Mutating an antibody Fv against ribosomal protein uL22

The target is the bacterial large ribosomal subunit protein uL22: MESTAHLRFLRMSPRKISTVAELIRGKPVEAALNILKFTKRAAAKPVEKLIKSAVANATDKSKGQVDVDTLYVKTISVDQGPTQRRFMPRAMGRATPIKKKTAHVHVVLAEAKK

The starting Fv, with its heavy and light chains each numbered sequentially, is: VH: DVQLQESGPSLVKPSQTLSLTCSVTGDSVTSYAWSWIRKFPGNRLEYMGFVNYKGSTYYNPSLKSRISITRDTSKNQYYLDLNSVTTEDTATYYCANRNLDYWGQGTLVTVSA VL: DIVLTQSPATLSVTPGNSVSLSCRASQSIFPYLHWYQQKSHESPRLLIKYEFIRASGIPSRFSGSGSGTDFTLSINSVETEDFGMYFCQQSKSRLYTFGGGTKLEIK

Predicted structure:
Amino acid sequence: MESTAHLRFLRMSPRKISTVAELIRGKPVEAALNILKFTKRAAAKPVEKLIKSAVANATDKSKGQVDVDTLYVKTISVDQGPTQRRFMPRAMGRATPIKKKTAHVHVVLAEAKK
Amino acid sequence: DVQLQESGPSLVKPSQTLSLTCSVTGDSVTSYAWSWIRKFPGNRLEYMGFVNYKGSTYYNPSLKSRISITRDTSKNQYYLDLNSVTTEDTATYYCANRNLDYWGQGTLVTVSA
Amino acid sequence: DIVLTQSPATLSVTPGNSVSLSCRASQSIFPYLHWYQQKSHESPRLLIKYEFIRASGIPSRFSGSGSGTDFTLSINSVETEDFGMYFCQQSKSRLYTFGGGTKLEIK
């Protein structure tokens, strides 16, 4: 059994998210959540919420048949989303263009075989 | 939508077996894993166990020698049997799915001589 | 067994005010903590699953948070329909356990 969850249009660069995703890829869900809990990176909280949503989706999809302690992060992928352009106010009435990257994060949880 | 209804006796004598039925409507009893939960006087809730889609069970260790959870797919029902009851088994008994998001209305069972 | 300790036992509040209910676990159960409401003569009603995810049909004034062993249910602007018992429940182990409950009552 597999379940998925998606986080779209996260206002954060894909590279920053990918650094966090690498820490948890292939890990049991409980281990992944503990890693994210103690990771001091901005991407840790959105990814943590994504994993929790995927666990909830797994229990809903399986209609309560899955034991949550058997779930692991089978895949986690980070895709580039649209780049948003913003302006930062400057002195003398000028504004500097800045780029705000977005990302899409996709996770698949699966049951570990026993 | 899934609906659950408990049925069974409201009074059971000590040393007898408490037997309850949960009738499931809106989906097959084989589609979900199903639980029994009880609430004692004083608002203490106790999880009793579950039966899964394959008919495999899990029981609370404090009850394991006395409890049986079974199902009948042809009647779309699942059951609780609790053997050798005492007055300490007096409680409101609930059926629910294993995720505990669908609950029956509950049935009070009193164990009294 | 994983013990869940809820505090306070009773919480009196004037409608319109906000409250927080506490649940503490005897070991780390993050994120397998769920919250239920039970009114007199009714069955428990799932409010929050997995610490923060509202169940279907639950108003946004209910929210949850937690950190391993300490979990909080928050109710913004309590309404008269919110009075009743609140229970936390853990699903980390197959032996689910419940807290002793918090009674939310009108001040």

All structures and binding effects here are computed rather than measured, and they may be mistaken.

Trial 1 makes heavy Y53N in CDR-H2, where the tyrosine rests against target Q65 and forms a backbone hydrogen bond to it. The mutant is predicted to be a better binder and becomes the running best. Asparagine keeps both interactions, so the ring seems dispensable. Light R94 also gains a salt bridge to target D67, although the local contacts do not explain the improvement.

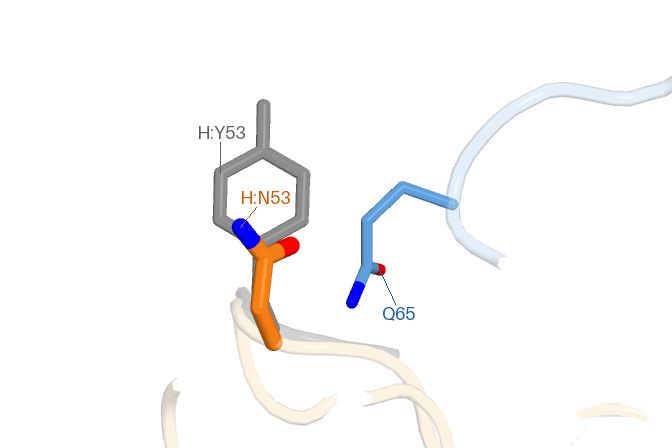
Heavy Y53N beside target Q65, with the old side chain gray, the new one orange and target residues blue. Here and below, any dashes link polar atoms that lie close in one sampled model; the text follows the consensus of the predictions, so the two can differ.

Trial 2 combines heavy Y32S/light F30R. The tyrosine lies against target K63, and the phenylalanine against target L33, E48 and K52. Relative to the running best, predicted binding deteriorates. Serine only grazes target K63 and Q65, while arginine pairs with target E48 but approaches the positive K37 and K52. Lost packing and charge repulsion could both contribute.

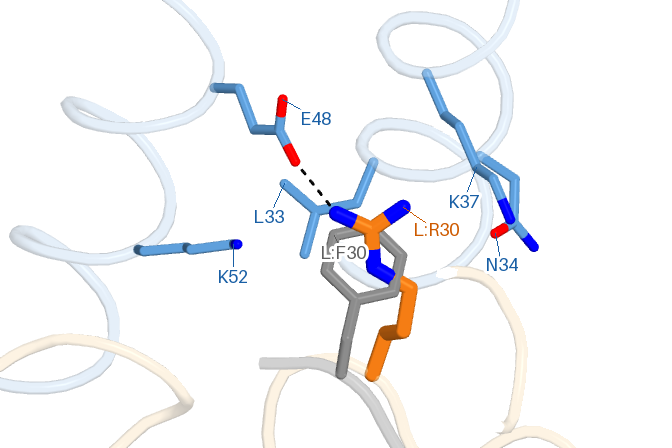
Light F30R among target L33, N34, K37, E48 and K52.

Trial 3 makes heavy R98E in CDR-H3. The arginine packs against target G64, hydrogen-bonds to its backbone and forms a salt bridge with target D67. Carrying this mutation, the modelled complex appears far less stable than the running best. No reliable binding geometry emerges, plausibly because a negative side chain replaces the positive partner of D67.

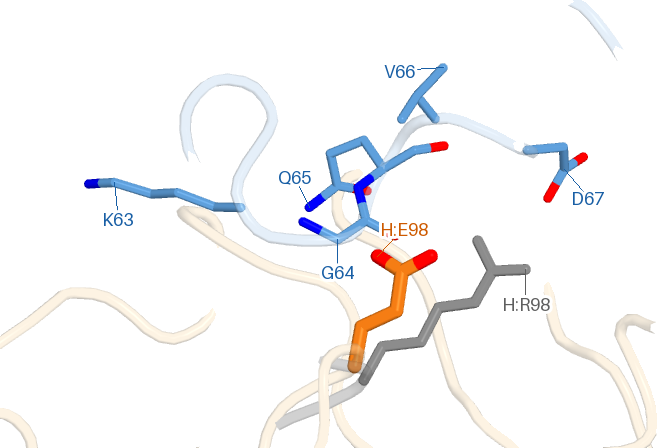
Heavy R98E overlaid on the earlier design's pose, with target K63 through D67.

Trial 4 pairs heavy N52T/R98M, changing the same arginine along with an asparagine that only brushes target Q65. Engineered into the running best, these mutations are expected to loosen binding greatly. The Fv cannot be placed with confidence. Methionine is long but lacks arginine's charge and hydrogen-bond donors, a likely cost, though the threonine may share the blame.

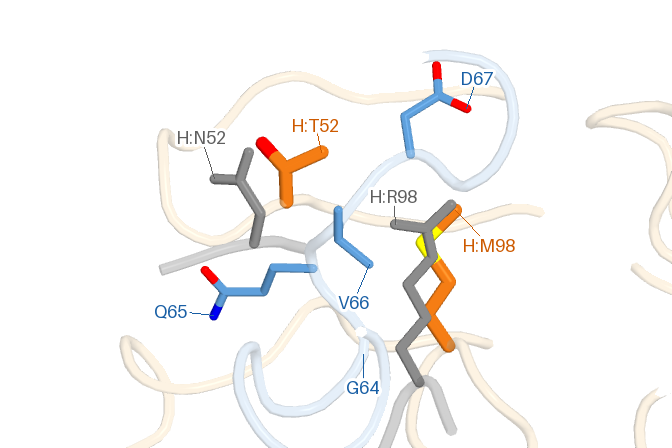
Heavy N52T/R98M near target G64, Q65, V66 and D67.

Trial 5 introduces light F52I/R94F. The phenylalanine lies against target K49 and K52, and the arginine pairs with target D67. Against the running best, the prediction is much worse, and the new contacts are uncertain. Losing a flat ring against the lysine chains, losing the salt bridge, or both could be responsible.

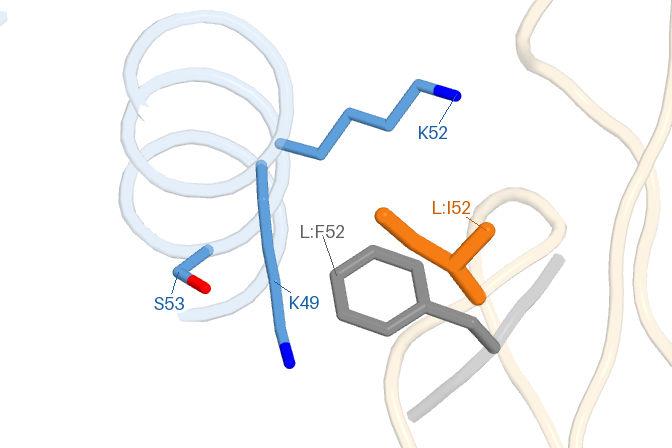
Light F52I beside target K49, K52 and S53.

Trial 6 makes heavy D27G/A33I in CDR-H1. Both original residues hold target K63, aspartate through a salt bridge and alanine through a hydrogen bond between backbones. The predicted outcome is a large loss of affinity, with no dependable model of the complex. Glycine removes the charge, and the branched isoleucine may crowd a close approach of the backbones.

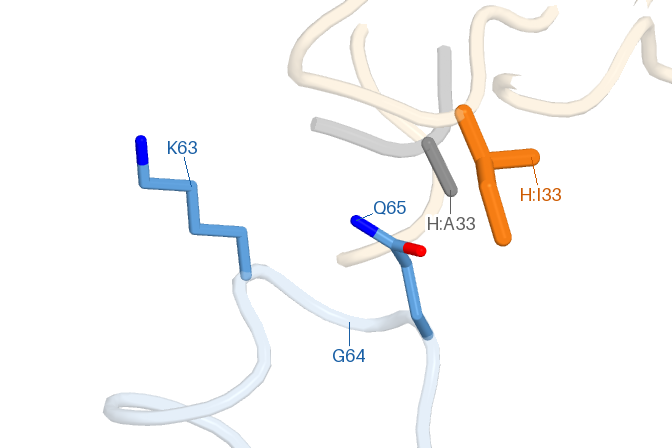
Heavy A33I beside target K63, G64 and Q65.

Trial 7 makes light K92G in CDR-L3, removing a lysine that pairs with target E30. The result is predicted to be a much poorer binder. Glycine makes no lasting contact, light F30 leaves target K52, and light R94 loses its bridge to target D67. Added loop flexibility may spread the effect beyond the missing side chain.

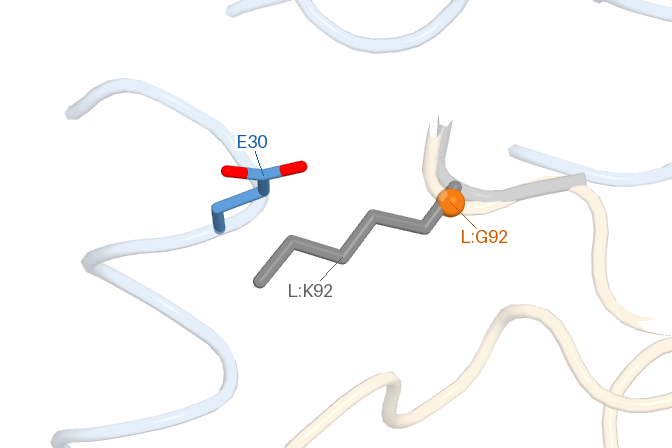
Light K92G beside target E30.

Trial 8 tests light Y50K in CDR-L2, where tyrosine covers target V55 and A56 and hydrogen-bonds to target T59. Computed binding deteriorates sharply relative to the running best. No trustworthy pose is found, but a flexible, charged lysine is probably ill suited to this small nonpolar patch of helix.

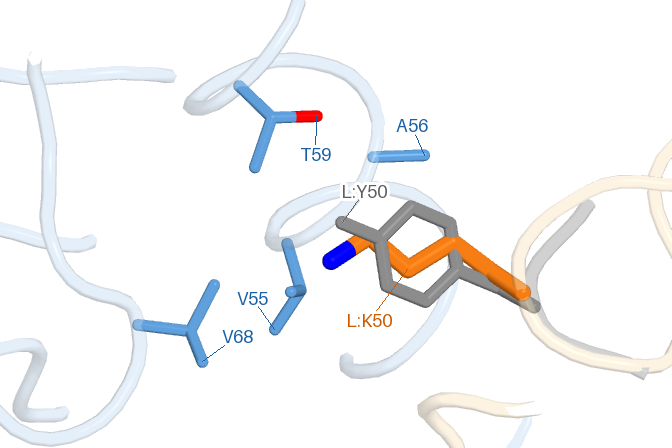
Light Y50K overlaid on the earlier design's pose, with target V55, A56, T59 and V68.

Trial 9 makes light Y32L in CDR-L1, replacing a ring that touches target V68. With leucine, the modelled complex appears less stable than the running best. The V68 contact survives, and light F30 and Y50 gain packing on target N34 and T59, respectively. However, light F30 leaves target K52 and light R94 loses its salt bridge, so the cost may be indirect.

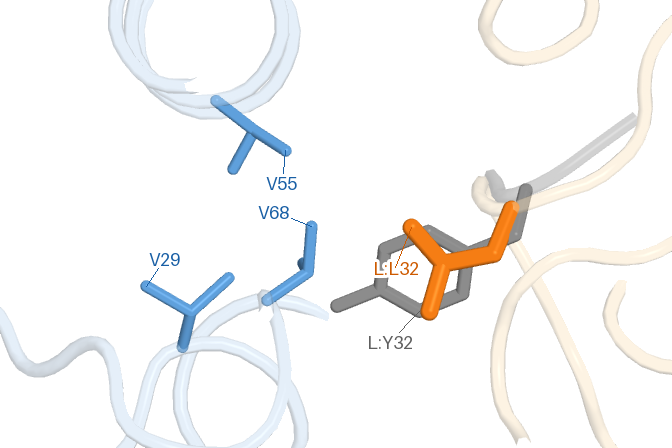
Light Y32L near target V29, V55 and V68.

Trial 10 combines light Y50H/I53N. The tyrosine contacts target V55, A56 and T59, whereas the isoleucine only skims target K52, S53 and A56. Together the mutations are predicted to loosen binding. Histidine retains only the A56 contact, and asparagine has no steady partner. The smaller ring probably cannot span the patch, although the two effects are not separated.

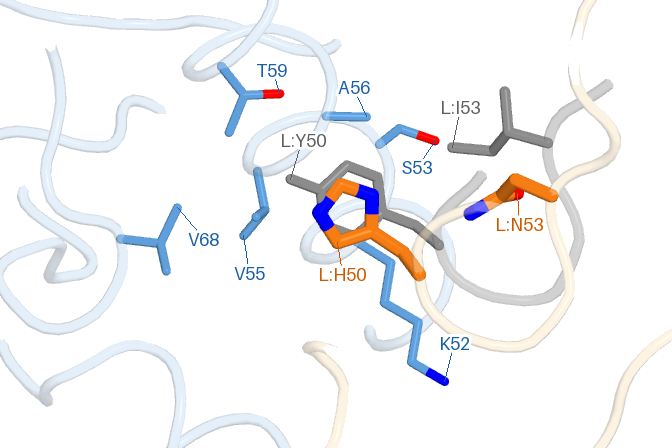
Light Y50H/I53N with target K52, S53, V55, A56, T59 and V68.

Trial 11 makes heavy Y32D, replacing the CDR-H1 ring that leans on target K63. The prediction is far worse than for the running best. Aspartate still packs against K63, so the contacts do not explain the loss. Taken with the serine in trial 2, this suggests that an aromatic surface suits the site better than a short polar group, even one of complementary charge.

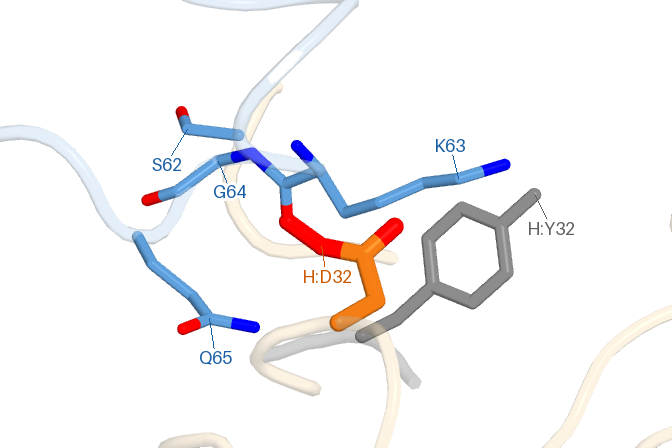
Heavy Y32D beside target S62, K63, G64 and Q65.

Trial 12 makes light P31F in CDR-L1, where proline sits against target L33 and K52. The predicted outcome is a gain of affinity, and the mutation joins heavy Y53N in the running best. Phenylalanine keeps both contacts and reaches target V55, probably filling the nonpolar surface more completely. Its neighbors adjust: light F30 trades target K52 for E30, light Y50 trades packing on target V55 for T59, and light Y32 hydrogen-bonds to target E30.

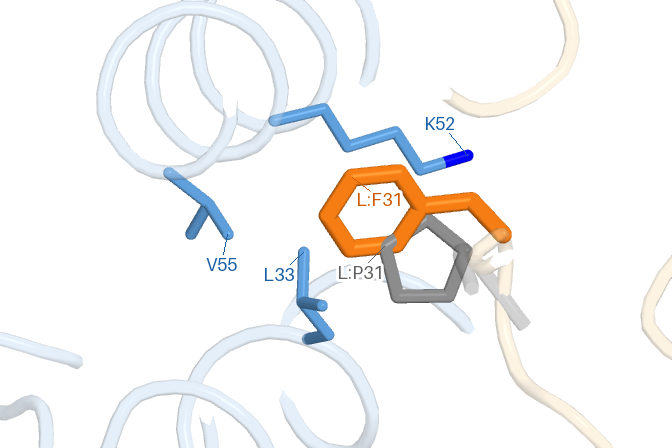
Light P31F with target L33, K52 and V55.

Trial 13 combines heavy N52Y/light K92Y. The asparagine hardly reaches target Q65, while the lysine forms a salt bridge with target E30. This is predicted to be a better binder, and both mutations are carried forward. Heavy Y52 packs against target D67 and hydrogen-bonds to it, and light Y92 hydrogen-bonds to E30 as light Y32 lets go. Heavy A33 gains packing on target G64, and heavy R98 bonds to the backbone of target V66. A fuller grip on this target loop may explain the gain, but neither mutation can be credited alone.

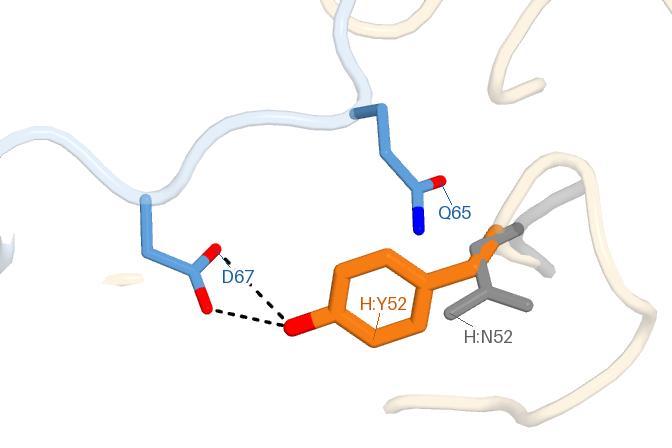
Heavy N52Y beside target Q65 and D67.

Trial 14 makes light R94K in CDR-L3, where arginine now has only a glancing contact with target D67. Predicted binding is essentially unchanged, and the running best keeps arginine. Lysine does form a salt bridge with D67, which perhaps adds little because heavy R98 and Y52 already engage that residue.

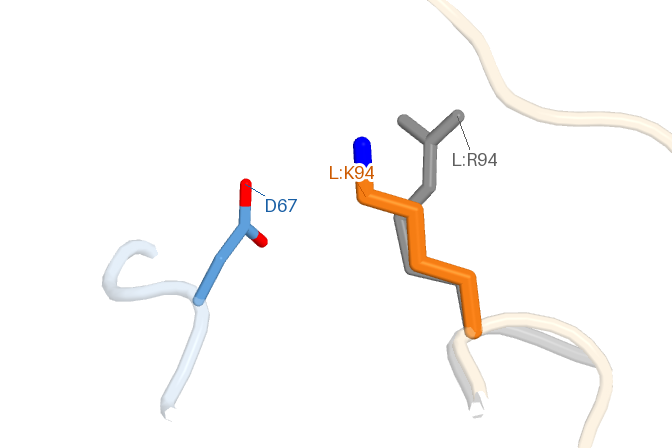
Light R94K beside target D67.

Trial 15 makes heavy R98G, removing the side chain that holds target D67 and the backbone of target G64 and V66. With glycine, the modelled complex appears far less stable. The position loses steady contact, heavy A33 releases target K63 and G64, and heavy Y52 loses its hydrogen bond to D67. Heavy S31 gains a backbone hydrogen bond to target Q65, evidently too little to compensate. The arginine seems to organize its neighbors' contacts as well as making its own.

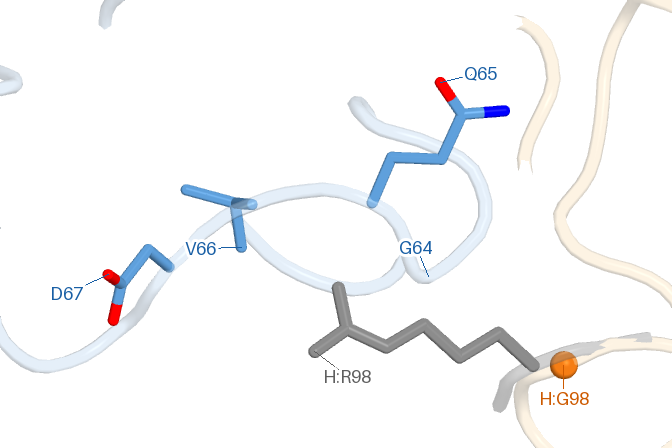
Heavy R98G with target G64, Q65, V66 and D67.

Trial 16 pairs heavy S31P/N99H. The serine lightly touches target K63, and the asparagine packs against target T59 and hydrogen-bonds to its backbone. Built into the running best, the pair is expected to weaken binding severely. The bound arrangement is uncertain. Proline could distort CDR-H1, or the bulkier histidine could fail to fit beside T59.

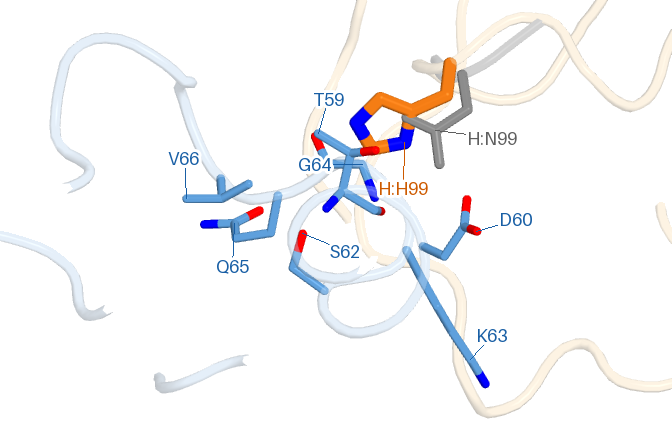
Heavy N99H overlaid on the earlier design's pose, with target T59, D60 and S62 through V66.

Trial 17 makes light Y32A, trimming a ring that now lies against target V55 and V68. The prediction is about equal to the running best, which keeps tyrosine. Alanine makes no steady contact. Light Y50 regains V55 while losing its hydrogen bond to target T59, and heavy K54 meets target Q65. These shifts may offset the missing ring. Leucine was tested before light F31 and the new tyrosines were present, so tolerance here may depend on the surroundings.

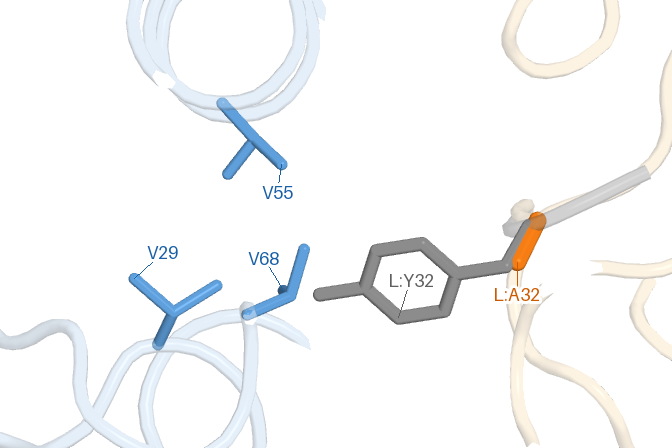
Light Y32A near target V29, V55 and V68.

Trial 18 combines heavy Y52N/light F30Y. The tyrosine packs against and hydrogen-bonds to target D67, and the phenylalanine covers target E30, L33 and N34. The predicted outcome is a loss of affinity. Asparagine merely brushes target Q65, and heavy R98 loses its bond to target V66. Light Y30 adds hydrogen bonds to target E30 and N34 but leaves L33. The result fits a useful role for heavy Y52, though the lost nonpolar contact may also matter.

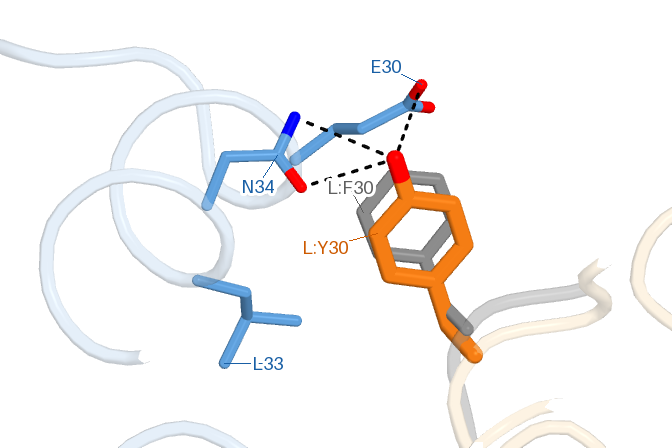
Light F30Y beside target E30, L33 and N34.

The best design overall comes from trial 13 and carries heavy N52Y/Y53N and light P31F/K92Y. It has a confidently modelled interface and is predicted to bind far better than the starting Fv.

Its sequence is: VH: DVQLQESGPSLVKPSQTLSLTCSVTGDSVTSYAWSWIRKFPGNRLEYMGFVYNKGSTYYNPSLKSRISITRDTSKNQYYLDLNSVTTEDTATYYCANRNLDYWGQGTLVTVSA VL: DIVLTQSPATLSVTPGNSVSLSCRASQSIFFYLHWYQQKSHESPRLLIKYEFIRASGIPSRFSGSGSGTDFTLSINSVETEDFGMYFCQQSYSRLYTFGGGTKLEIK

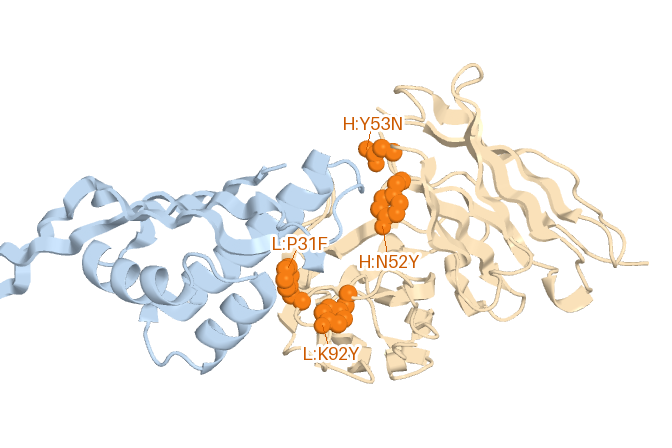
The whole final complex, with the target pale blue, the Fv pale orange and side chains that differ from the start as orange spheres.

The predictions favor a heavy chain that grips the target loop from K63 to D67. Arginine at heavy 98 is the clearest requirement, supplying both positive charge and hydrogen bonds to the target backbone. An aromatic ring at heavy 32 is favored against target K63. Evidence from paired mutations also supports tyrosine at heavy 52, an acid at heavy 27, a small residue at heavy 33 and asparagine at heavy 99. At heavy 53, asparagine is preferred to tyrosine.

In the light chain, the predictions favor aromatic side chains over the target helices, especially phenylalanine at 31 and tyrosine at 50, with less direct support for phenylalanine at 30 and 52. Light 92 does well with a side chain that reaches target E30, while light 32 tolerates alanine and light 94 tolerates lysine in the final setting. The changes to avoid are charged residues in place of the packing rings and glycine in place of side chains that hold the target. An extra salt bridge or hydrogen bond does not by itself ensure better predicted binding.